The site on this bacterial acyl carrier protein posed a problem of mixed chemistry. Its largely helical surface set nonpolar side chains (F34, L42, L44, A45, V64, I67) among acidic ones (E35, D40, D62), the hydroxyl of S41 and the positive charge of K68. An antibody Fv had to cover the greasy parts while accommodating their polar neighbors. All structures and binding changes described here were computed from modelled interfaces, and none was measured.

Target sequence: MANAITEEAVQKTVYEALPQFGVDEGDITREATFEDLDVDSLDLAELSQIIEDEYGVALKGDDVGKIKTVGDAIDLVVQKGA

Starting Fv: VH: QVQLQESGPGLVKPSETLSLTCTVSGGSINAVLILWGWIRQPPGKGLEWIGSIYPGFPPDYNPSLKSRVTISVDTSKNQFSLKMNSMTAADTAVYYCARLGDYDESGGNSRDPHYFLYWGQGTLVTVSS VL: QSALTQPPSVSGAPGQRVAISCTGSSANIGAGYAVHWYQQLPRTAPKLLIYGSSKRASGVPDRFSGSQSGTSASLVITGLQPEDEADYFCQSYDSSLNAYVFGTGTKVTVL

Backbone model:
Amino acid sequence: MANAITEEAVQKTVYEALPQFGVDEGDITREATFEDLDVDSLDLAELSQIIEDEYGVALKGDDVGKIKTVGDAIDLVVQKGA
Amino acid sequence: QVQLQESGPGLVKPSETLSLTCTVSGGSINAVLILWGWIRQPPGKGLEWIGSIYPGFPPDYNPSLKSRVTISVDTSKNQFSLKMNSMTAADTAVYYCARLGDYDESGGNSRDPHYFLYWGQGTLVTVSS
Amino acid sequence: QSALTQPPSVSGAPGQRVAISCTGSSANIGAGYAVHWYQQLPRTAPKLLIYGSSKRASGVPDRFSGSQSGTSASLVITGLQPEDEADYFCQSYDSSLNAYVFGTGTKVTVL
């Protein structure tokens, strides 16, 4: 059963996952780009798996390619789960 | 700066599988948030999107072709590939690989479709009957 | 069968203005998806010309402009030059087809 999908819940999930990829916690903002955070495609695939496990939202490669910033990722997950 | 080059056979027999490879140079195929795609153009006709892939994620395919198409990535070779089964004369076309881009500078809009930014030269694939 | 329809050809004398329409539907342009345009010179790959409906790609002269309204988009070439003789394709996304879609193509002839 997927958890309720809210901006607050998804943001918490993403903010807790990014440090696991070596991202400095102080650099994480909604406006930060994954490129600036040095997050690669493998890291994003792992993030996508975490999101699917928690919320039941499956992200395809084309969906991920529309994501530029941390905020974009959060908003896309909320949008797809609606 | 980024350059793409298609390679593969120019002639395929009916019912057989097409296999094409795109070699990327001047940049990493594994760059963050970069989509790579295949497009085809029958001689004298328009363009058809075949599919696209973000490395590490499942590919997205044109639903009209999805049952016959596989796109894959080999990051160690900086390449991505297209396989298309059950080829017919209708599949005769120039096949292009491309790097897709998105609507930049505006902070990302989910309504902004990707565009095809850098194209390979194209390779003609003829399906002989 | 094509989600985006263009006139098959348009023509103009050098220095003239030509316009190319790209007619879509509520599932694509009418849903607010931006329109991109490509120029394809003979025996070459397409080249991005306009993106985001109205922004010129790098190196594209300002005589090329694009716009979008309702379910349609338009590419306008002013000051038409012999080197503009090419095929032009629009492109967007169609949510009912779940696909990137290209227009039927327009051949521009310079008289």
């Amino acid at each position: 059963m997927a958890n309720a999908i809210t901006e607050e819940a998804v943001q918490k999930t993403v903010y807790e996952a990014l440090p696991q990829f070596g991202v400095d916690e102080g650099d994480i903002t909604r406006e930060a780009t994954f490129e600036d955070l040095d997050v690669d495609s493998l890291d994003l695939a792992e993030l996508s798996q975490i999101i699917e496990d928690e919320y039941g939202v499956a992200l395809k490669g084309d969906d991920v390619g529309k994501i530029k910033t941390v905020g974009d990722a959060i908003d896309l997950v909320v949008q797809k789960g609606a | 700066q980024v350059q793409l080059q298609e390679s593969g056979p120019g002639l395929v027999k009916p019912s057989e599988t097409l296999s094409l490879t795109c070699t990327v140079s001047g940049g990493s195929i594994n760059a963050v948030l970069i989509l790579w795609g295949w497009i085809r153009q029958p001689p004298g006709k328009g363009l058809e999107w075949i599919g696209s892939i973000y490395p590490g994620f499942p590919p997205d395919y044109n639903p009209s072709l999805k049952s016959r198409v596989t796109i894959s990535v080999d990051t160690s070779k900086n390449q991505f590939s297209l396989k298309m089964n059950s080829m017919t004369a209708a599949d005769t076309a120039v096949y292009y690989c491309a790097r897709l881009g998105d609507y930049d500078e505006s902070g990302g809009n989910s309504r902004d479709p990707h565009y095809f930014l850098y194209w390979g030269q194209g390779t003609l694939v003829t399906v002989s009957s | 069968q094509s989600a985006l329809t263009q006139p098959p050809s348009v023509s103009g004398a050098p220095g003239q203005r030509v316009a190319i329409s790209c007619t879509g539907s509520s599932a694509n342009i009418g849903a607010g998806y931006a329109v991109h345009w490509y120029q394809q010179l003979p025996r070459t790959a397409p080249k991005l010309l306009i993106y985001g409906s109205s922004k010129r790609a790098s190196g594209v002269p300002d005589r090329f402009s694009g716009s979008q309204s309702g379910t349609s988009a338009s590419l306008v070439i002013t000051g038409l030059q012999p080197e503009d003789e090419a095929d032009y394709f629009c492109q967007s996304y169609d949510s009912s087809l779940n696909a990137y879609v290209f227009g039927t193509g327009t051949k521009v002839t310079v008289l």

H: and L: mark the antibody's heavy and light chains, each numbered sequentially, and unprefixed residues belong to the target. The starting design, which served as the first lead, made contact mainly through CDR-H1 and CDR-H2, with H:H114 against K66 and L:Y100 hydrogen-bonded to D62.

## Candidate 1: H:S110V

This replacement put a branched, nonpolar valine in place of a CDR-H3 serine that had no stable contact with the target. Predicted affinity fell sharply. The variant could not be placed with confidence, and no lost serine contact explained why.

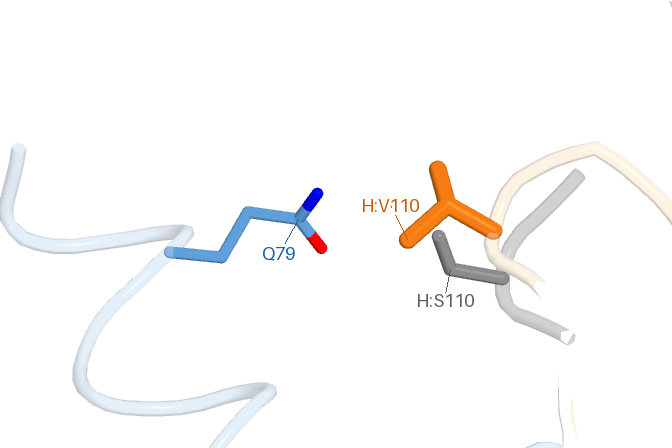
H:S110V near Q79, overlaid on the lead's pose, with the old side chain gray, the new one orange and target residues blue. Throughout, dashed lines are the polar contacts of just the one model drawn; the discussion ignores those that don't recur across predictions.

## Candidate 2: H:L33I and H:G56L

H:L33 in CDR-H1 lay against I67 and K68, while H:G56 in CDR-H2 only grazed A45. The pair underperformed badly in silico and gave no reliable pose. Isoleucine branches closer to the backbone than leucine and may have fitted poorly, but the added bulk at H:56 could equally have been responsible.

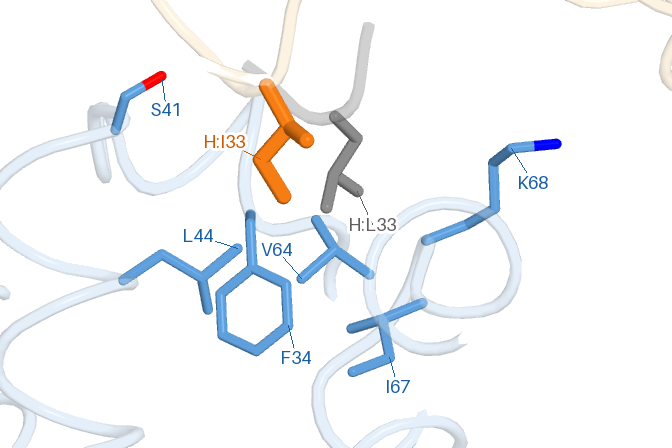
H:L33I with F34, S41, L44, V64, I67 and K68.

## Candidate 3: H:A31S

A hydroxyl was added to a CDR-H1 alanine that made no consistent target contact. Predicted binding was greatly reduced. No dependable pose emerged, leaving the cost of so small a change unexplained.

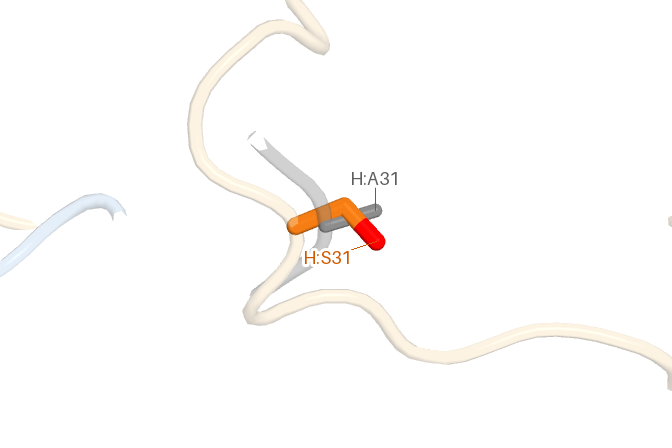
H:A31S on the lead's pose, with no target residue close enough to draw.

## Candidate 4: H:D104T

Neutral threonine replaced a CDR-H3 aspartate that brushed K68. Predicted affinity dropped steeply, and the binding arrangement became uncertain. The aspartate may have offered a useful attraction to the lysine, although their contact was marginal.

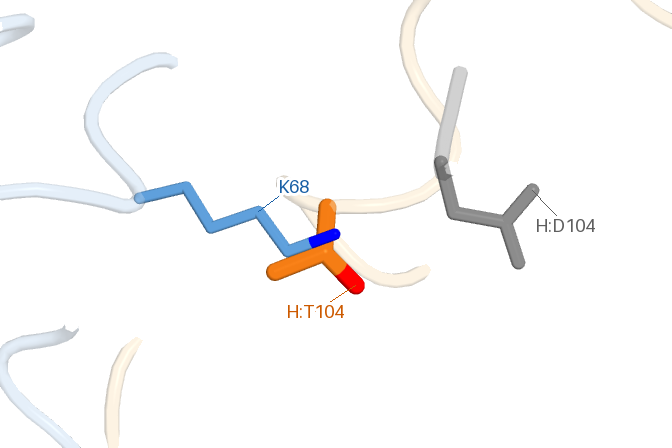
H:D104T beside K68, on the lead's pose.

## Candidate 5: H:S110V and H:P113R

The valine was tried again, now with arginine replacing a CDR-H3 proline. Neither original residue touched the target steadily. This candidate underperformed the current lead in silico, though by less than the valine alone. With the pose again unresolved, the smaller loss could not be traced to an arginine contact.

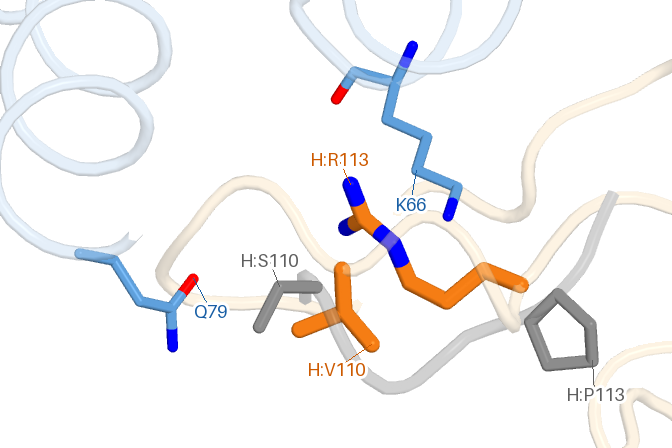
H:S110V and H:P113R with K66 and Q79, on the lead's pose.

## Candidate 6: H:S52V and H:Y54R

H:S52 had no regular target contact, whereas H:Y54 in CDR-H2 rested on S41, G61 and V64. Predicted binding was much reduced, with no trustworthy pose. Trading an aromatic ring for a flexible, charged chain plausibly spoiled that packing, but the valine's effect could not be separated.

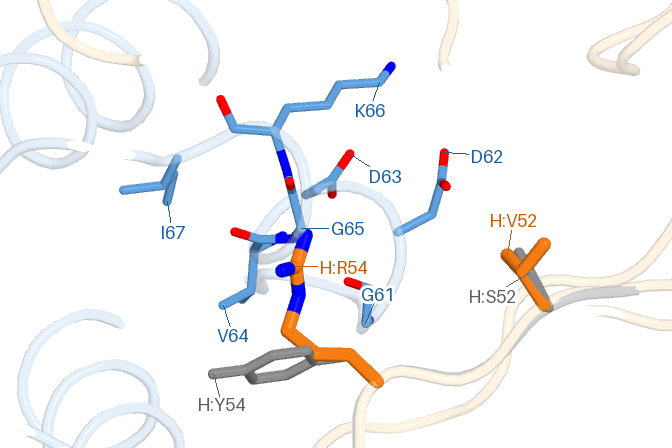
H:Y54R and H:S52V with target residues G61 through I67, on the lead's pose.

## Candidate 7: H:Y54W

Here the tyrosine covering S41, G61 and V64 alone was changed, to a larger aromatic. Predicted affinity fell a long way, and the complex could not be modelled confidently. Together with the arginine result, this suggested that the position depended on tyrosine's particular shape or hydroxyl.

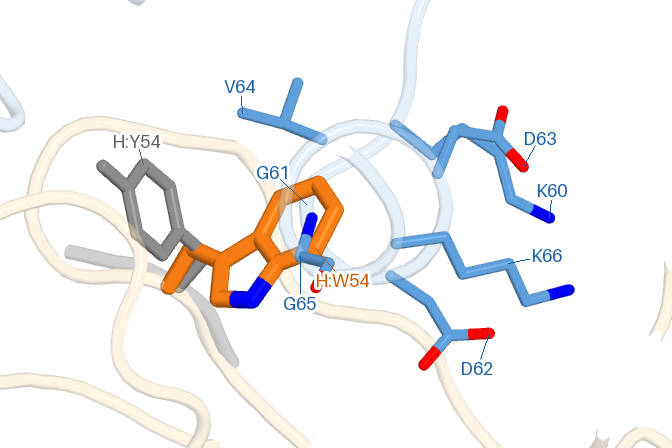
H:Y54W with target residues K60 through K66, on the lead's pose.

## Candidate 8: H:L35F

Phenylalanine replaced the CDR-H1 leucine that packed against G65. The result was a large loss in predicted binding and no well-defined pose. Glycine lets a partner approach the backbone closely, and a rigid ring may have been too bulky there.

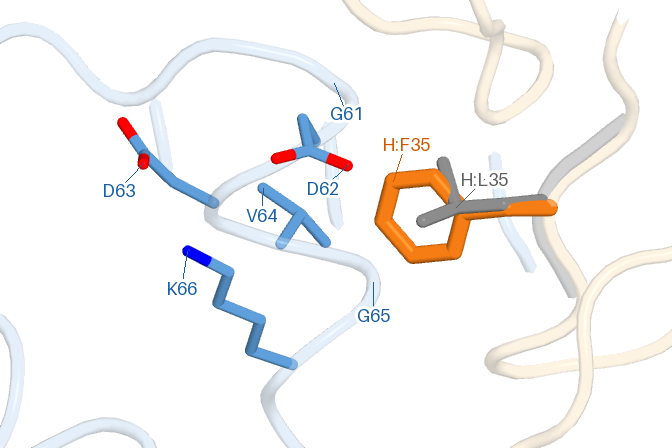
H:L35F with target residues G61 through K66, on the lead's pose.

## Candidate 9: H:S52G and H:D60Y

H:S52 made no lasting target contact, and H:D60 in CDR-H2 sat near the like charge of D62. The candidate underperformed heavily in silico and yielded no credible pose. Any relief of repulsion was apparently outweighed, perhaps by tyrosine's bulk or glycine's flexibility.

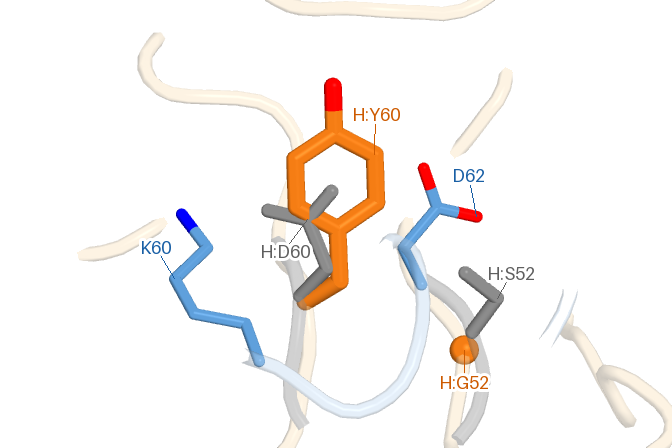
H:D60Y and H:S52G with K60 and D62, on the lead's pose.

## Candidate 10: H:G107L

Leucine replaced a CDR-H3 glycine that had no stable contact with the target. Predicted affinity rose sharply, and this variant became the current lead.

The leucine made no steady contact either, but the pose shifted. H:P55 now packed against S41 and H:T75 against L42, while L:Y100 lost its hydrogen bond to D62. The benefit therefore appeared indirect. Leucine allows fewer backbone conformations than glycine and may have biased the loop toward a shape that let the other loops sit better.

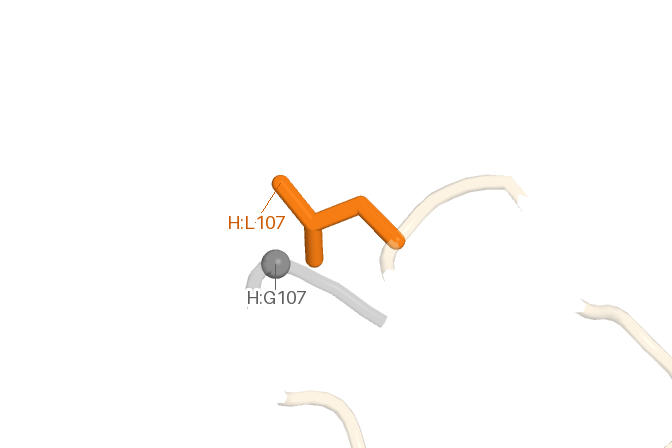
H:G107L, with the earlier binder overlaid on the new pose and no target residue close enough to draw.

## Candidate 11: H:I29L and H:G56Y

In the current lead, H:I29 in CDR-H1 had no consistent target contact, and H:G56 only skimmed L42 and A45. Predicted binding was improved, and both replacements were carried forward alongside H:G107L.

H:Y56 packed against S41, L42 and A45, and the backbones of H:L29, H:N30 and H:A31 gained hydrogen bonds to S41. H:V32 reached L44, while H:N30 gave up packing on D40 and L42, and H:L33 left V64. The ring probably covered surface that glycine had left open, and leucine may have helped CDR-H1 turn its backbone toward S41. Neither replacement was tested alone, so the credit remained shared.

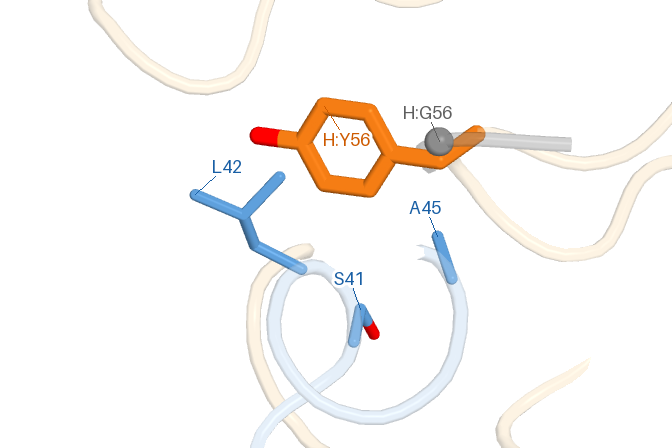
H:G56Y with S41, L42 and A45.

## Candidate 12: H:L33N and H:F57W

H:L33 now lay against F34, L44 and I67, and H:F57 in CDR-H2 against L44, A45, S48 and V64. With both replaced, predicted affinity fell far below that of the current lead.

The asparagine hydrogen-bonded to the backbones of V64 and I67 and packed on K68, while the tryptophan kept phenylalanine's partners and added L59 and K60. However, the pose moved, H:L29 and H:A31 lost their bonds to S41, and H:V32 left V39. The new contacts seemingly could not repay the loss of those bonds and of leucine's nonpolar packing. Either replacement could have driven the shift.

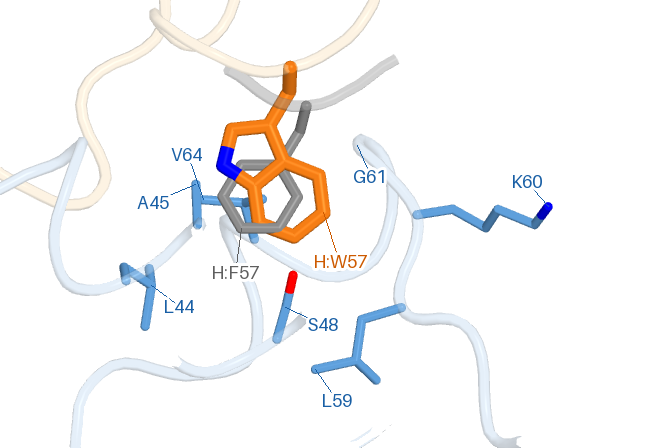
H:F57W with L44, A45, S48, L59, K60, G61 and V64.

## Candidate 13: H:E105D

This replacement shortened a CDR-H3 glutamate that had no regular target contact. Predicted binding was essentially unchanged, and the current lead was kept. Aspartate also stayed clear of the target and preserved the charge, which probably explained the tolerance.

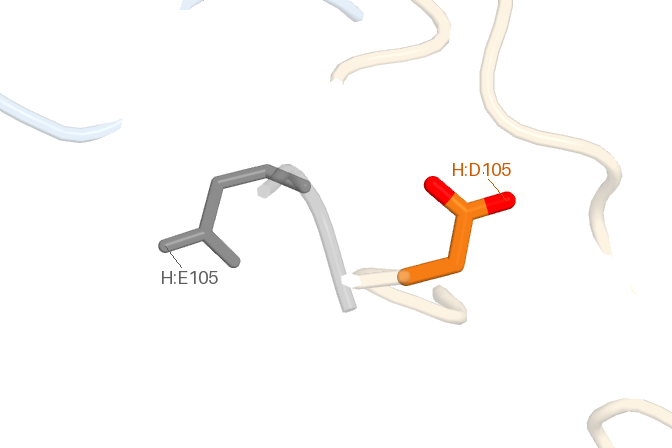
H:E105D, with the earlier binder overlaid on the new pose and no target residue close enough to draw.

## Candidate 14: H:L29F

Phenylalanine replaced the leucine whose backbone hydrogen-bonded to S41. In silico, the variant underperformed by a wide margin. That bond disappeared, and H:L33 exchanged its contact with F34 for one with V64. Since isoleucine had also lacked the bond, the shape of this side chain likely governed how CDR-H1 presented its backbone.

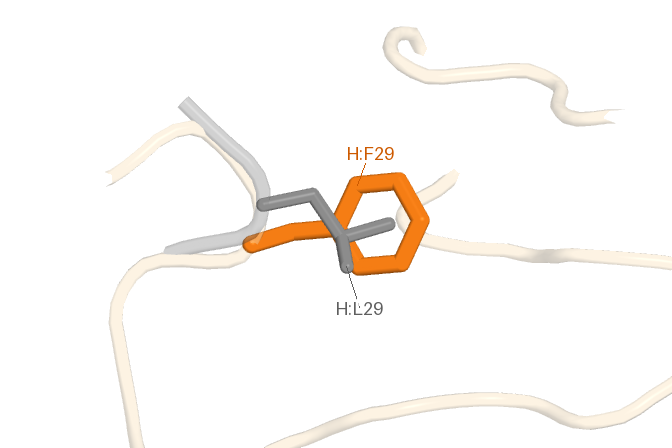
H:L29F, with no target residue close enough to draw.

## Candidate 15: H:D60F

The aspartate near the negative charge of D62 was replaced by phenylalanine, with no accompanying change. Predicted affinity fell. The ring packed against G61 and D62, but H:Y54 lost its contact with G61. As may have happened with tyrosine at this position, aromatic bulk seemed to cost more than removing the repulsion gained.

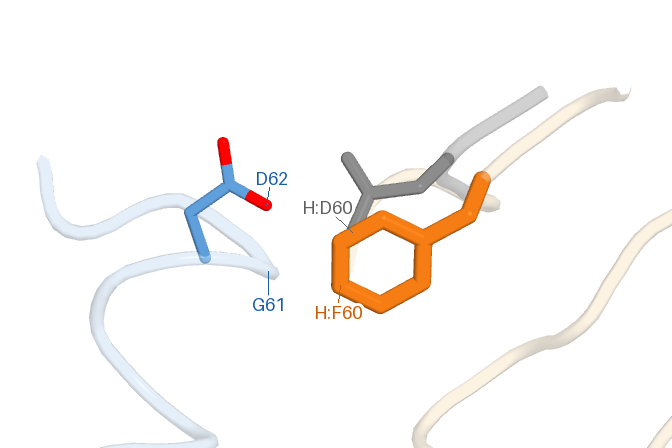
H:D60F with G61 and D62.

## Candidate 16: H:Y56R and H:Y103R

Arginines replaced H:Y56, which covered S41, L42 and A45, and H:Y103 in CDR-H3, which had no steady target contact. Predicted binding was reduced.

H:R56 hydrogen-bonded to S41 and still packed on L42 and A45. H:R103 bonded to the backbone of G65 and, through its own backbone, to K68. Yet H:L29 and H:A31 again lost their bonds to S41. Competition from H:R56 for that serine was a possible cause, though the two replacements were not separated.

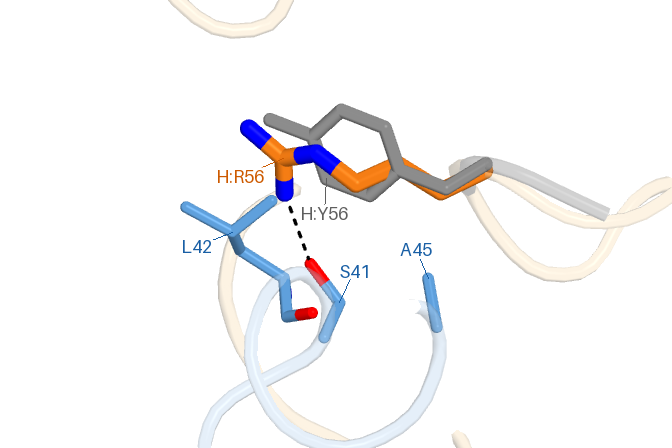
H:Y56R with S41, L42 and A45.

## The resulting design

Candidate 11 was the best overall, carrying H:I29L, H:G56Y and H:G107L. Its predicted binding was far better than the starting design's, and its interface was modelled with confidence.

Final Fv: VH: QVQLQESGPGLVKPSETLSLTCTVSGGSLNAVLILWGWIRQPPGKGLEWIGSIYPYFPPDYNPSLKSRVTISVDTSKNQFSLKMNSMTAADTAVYYCARLGDYDESLGNSRDPHYFLYWGQGTLVTVSS VL: QSALTQPPSVSGAPGQRVAISCTGSSANIGAGYAVHWYQQLPRTAPKLLIYGSSKRASGVPDRFSGSQSGTSASLVITGLQPEDEADYFCQSYDSSLNAYVFGTGTKVTVL

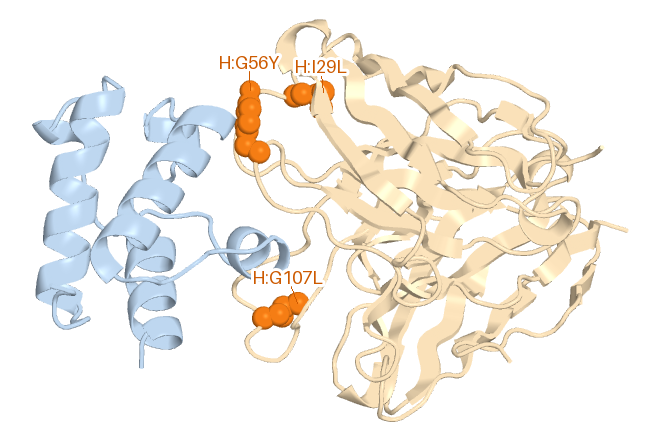
The whole final complex, with the target pale blue, the binder pale orange and the side chains that differ from the start as orange spheres.

## What the predictions favored

The predictions favored a binder that met S41 with the CDR-H1 backbone at H:29 to H:31, with leucine at H:29. Every later candidate that lost any of those hydrogen bonds underperformed, even when it gained others.

Nonpolar packing carried the rest. Compact aliphatic side chains suited H:V32, against F34, E35, V39, D40 and L44, and H:L33, against F34, L44 and I67. CDR-H2 supplied aromatics: H:Y54 over G61, V64 and G65, H:Y56 over S41, L42 and A45, and H:F57 over L44, A45, S48 and V64. Leucine was strongly preferred to glycine at H:107, despite making no steady contact.

The predictions argued against larger rings at H:29, H:35 and H:54, and against an aromatic at H:60, where the repulsion with D62 remained unresolved. Evidence against H:L33N, H:F57W and H:Y56R came only from paired replacements. Residues with little or no target contact also called for care, since H:A31S, H:D104T and H:S110V each brought a large predicted loss in the starting design.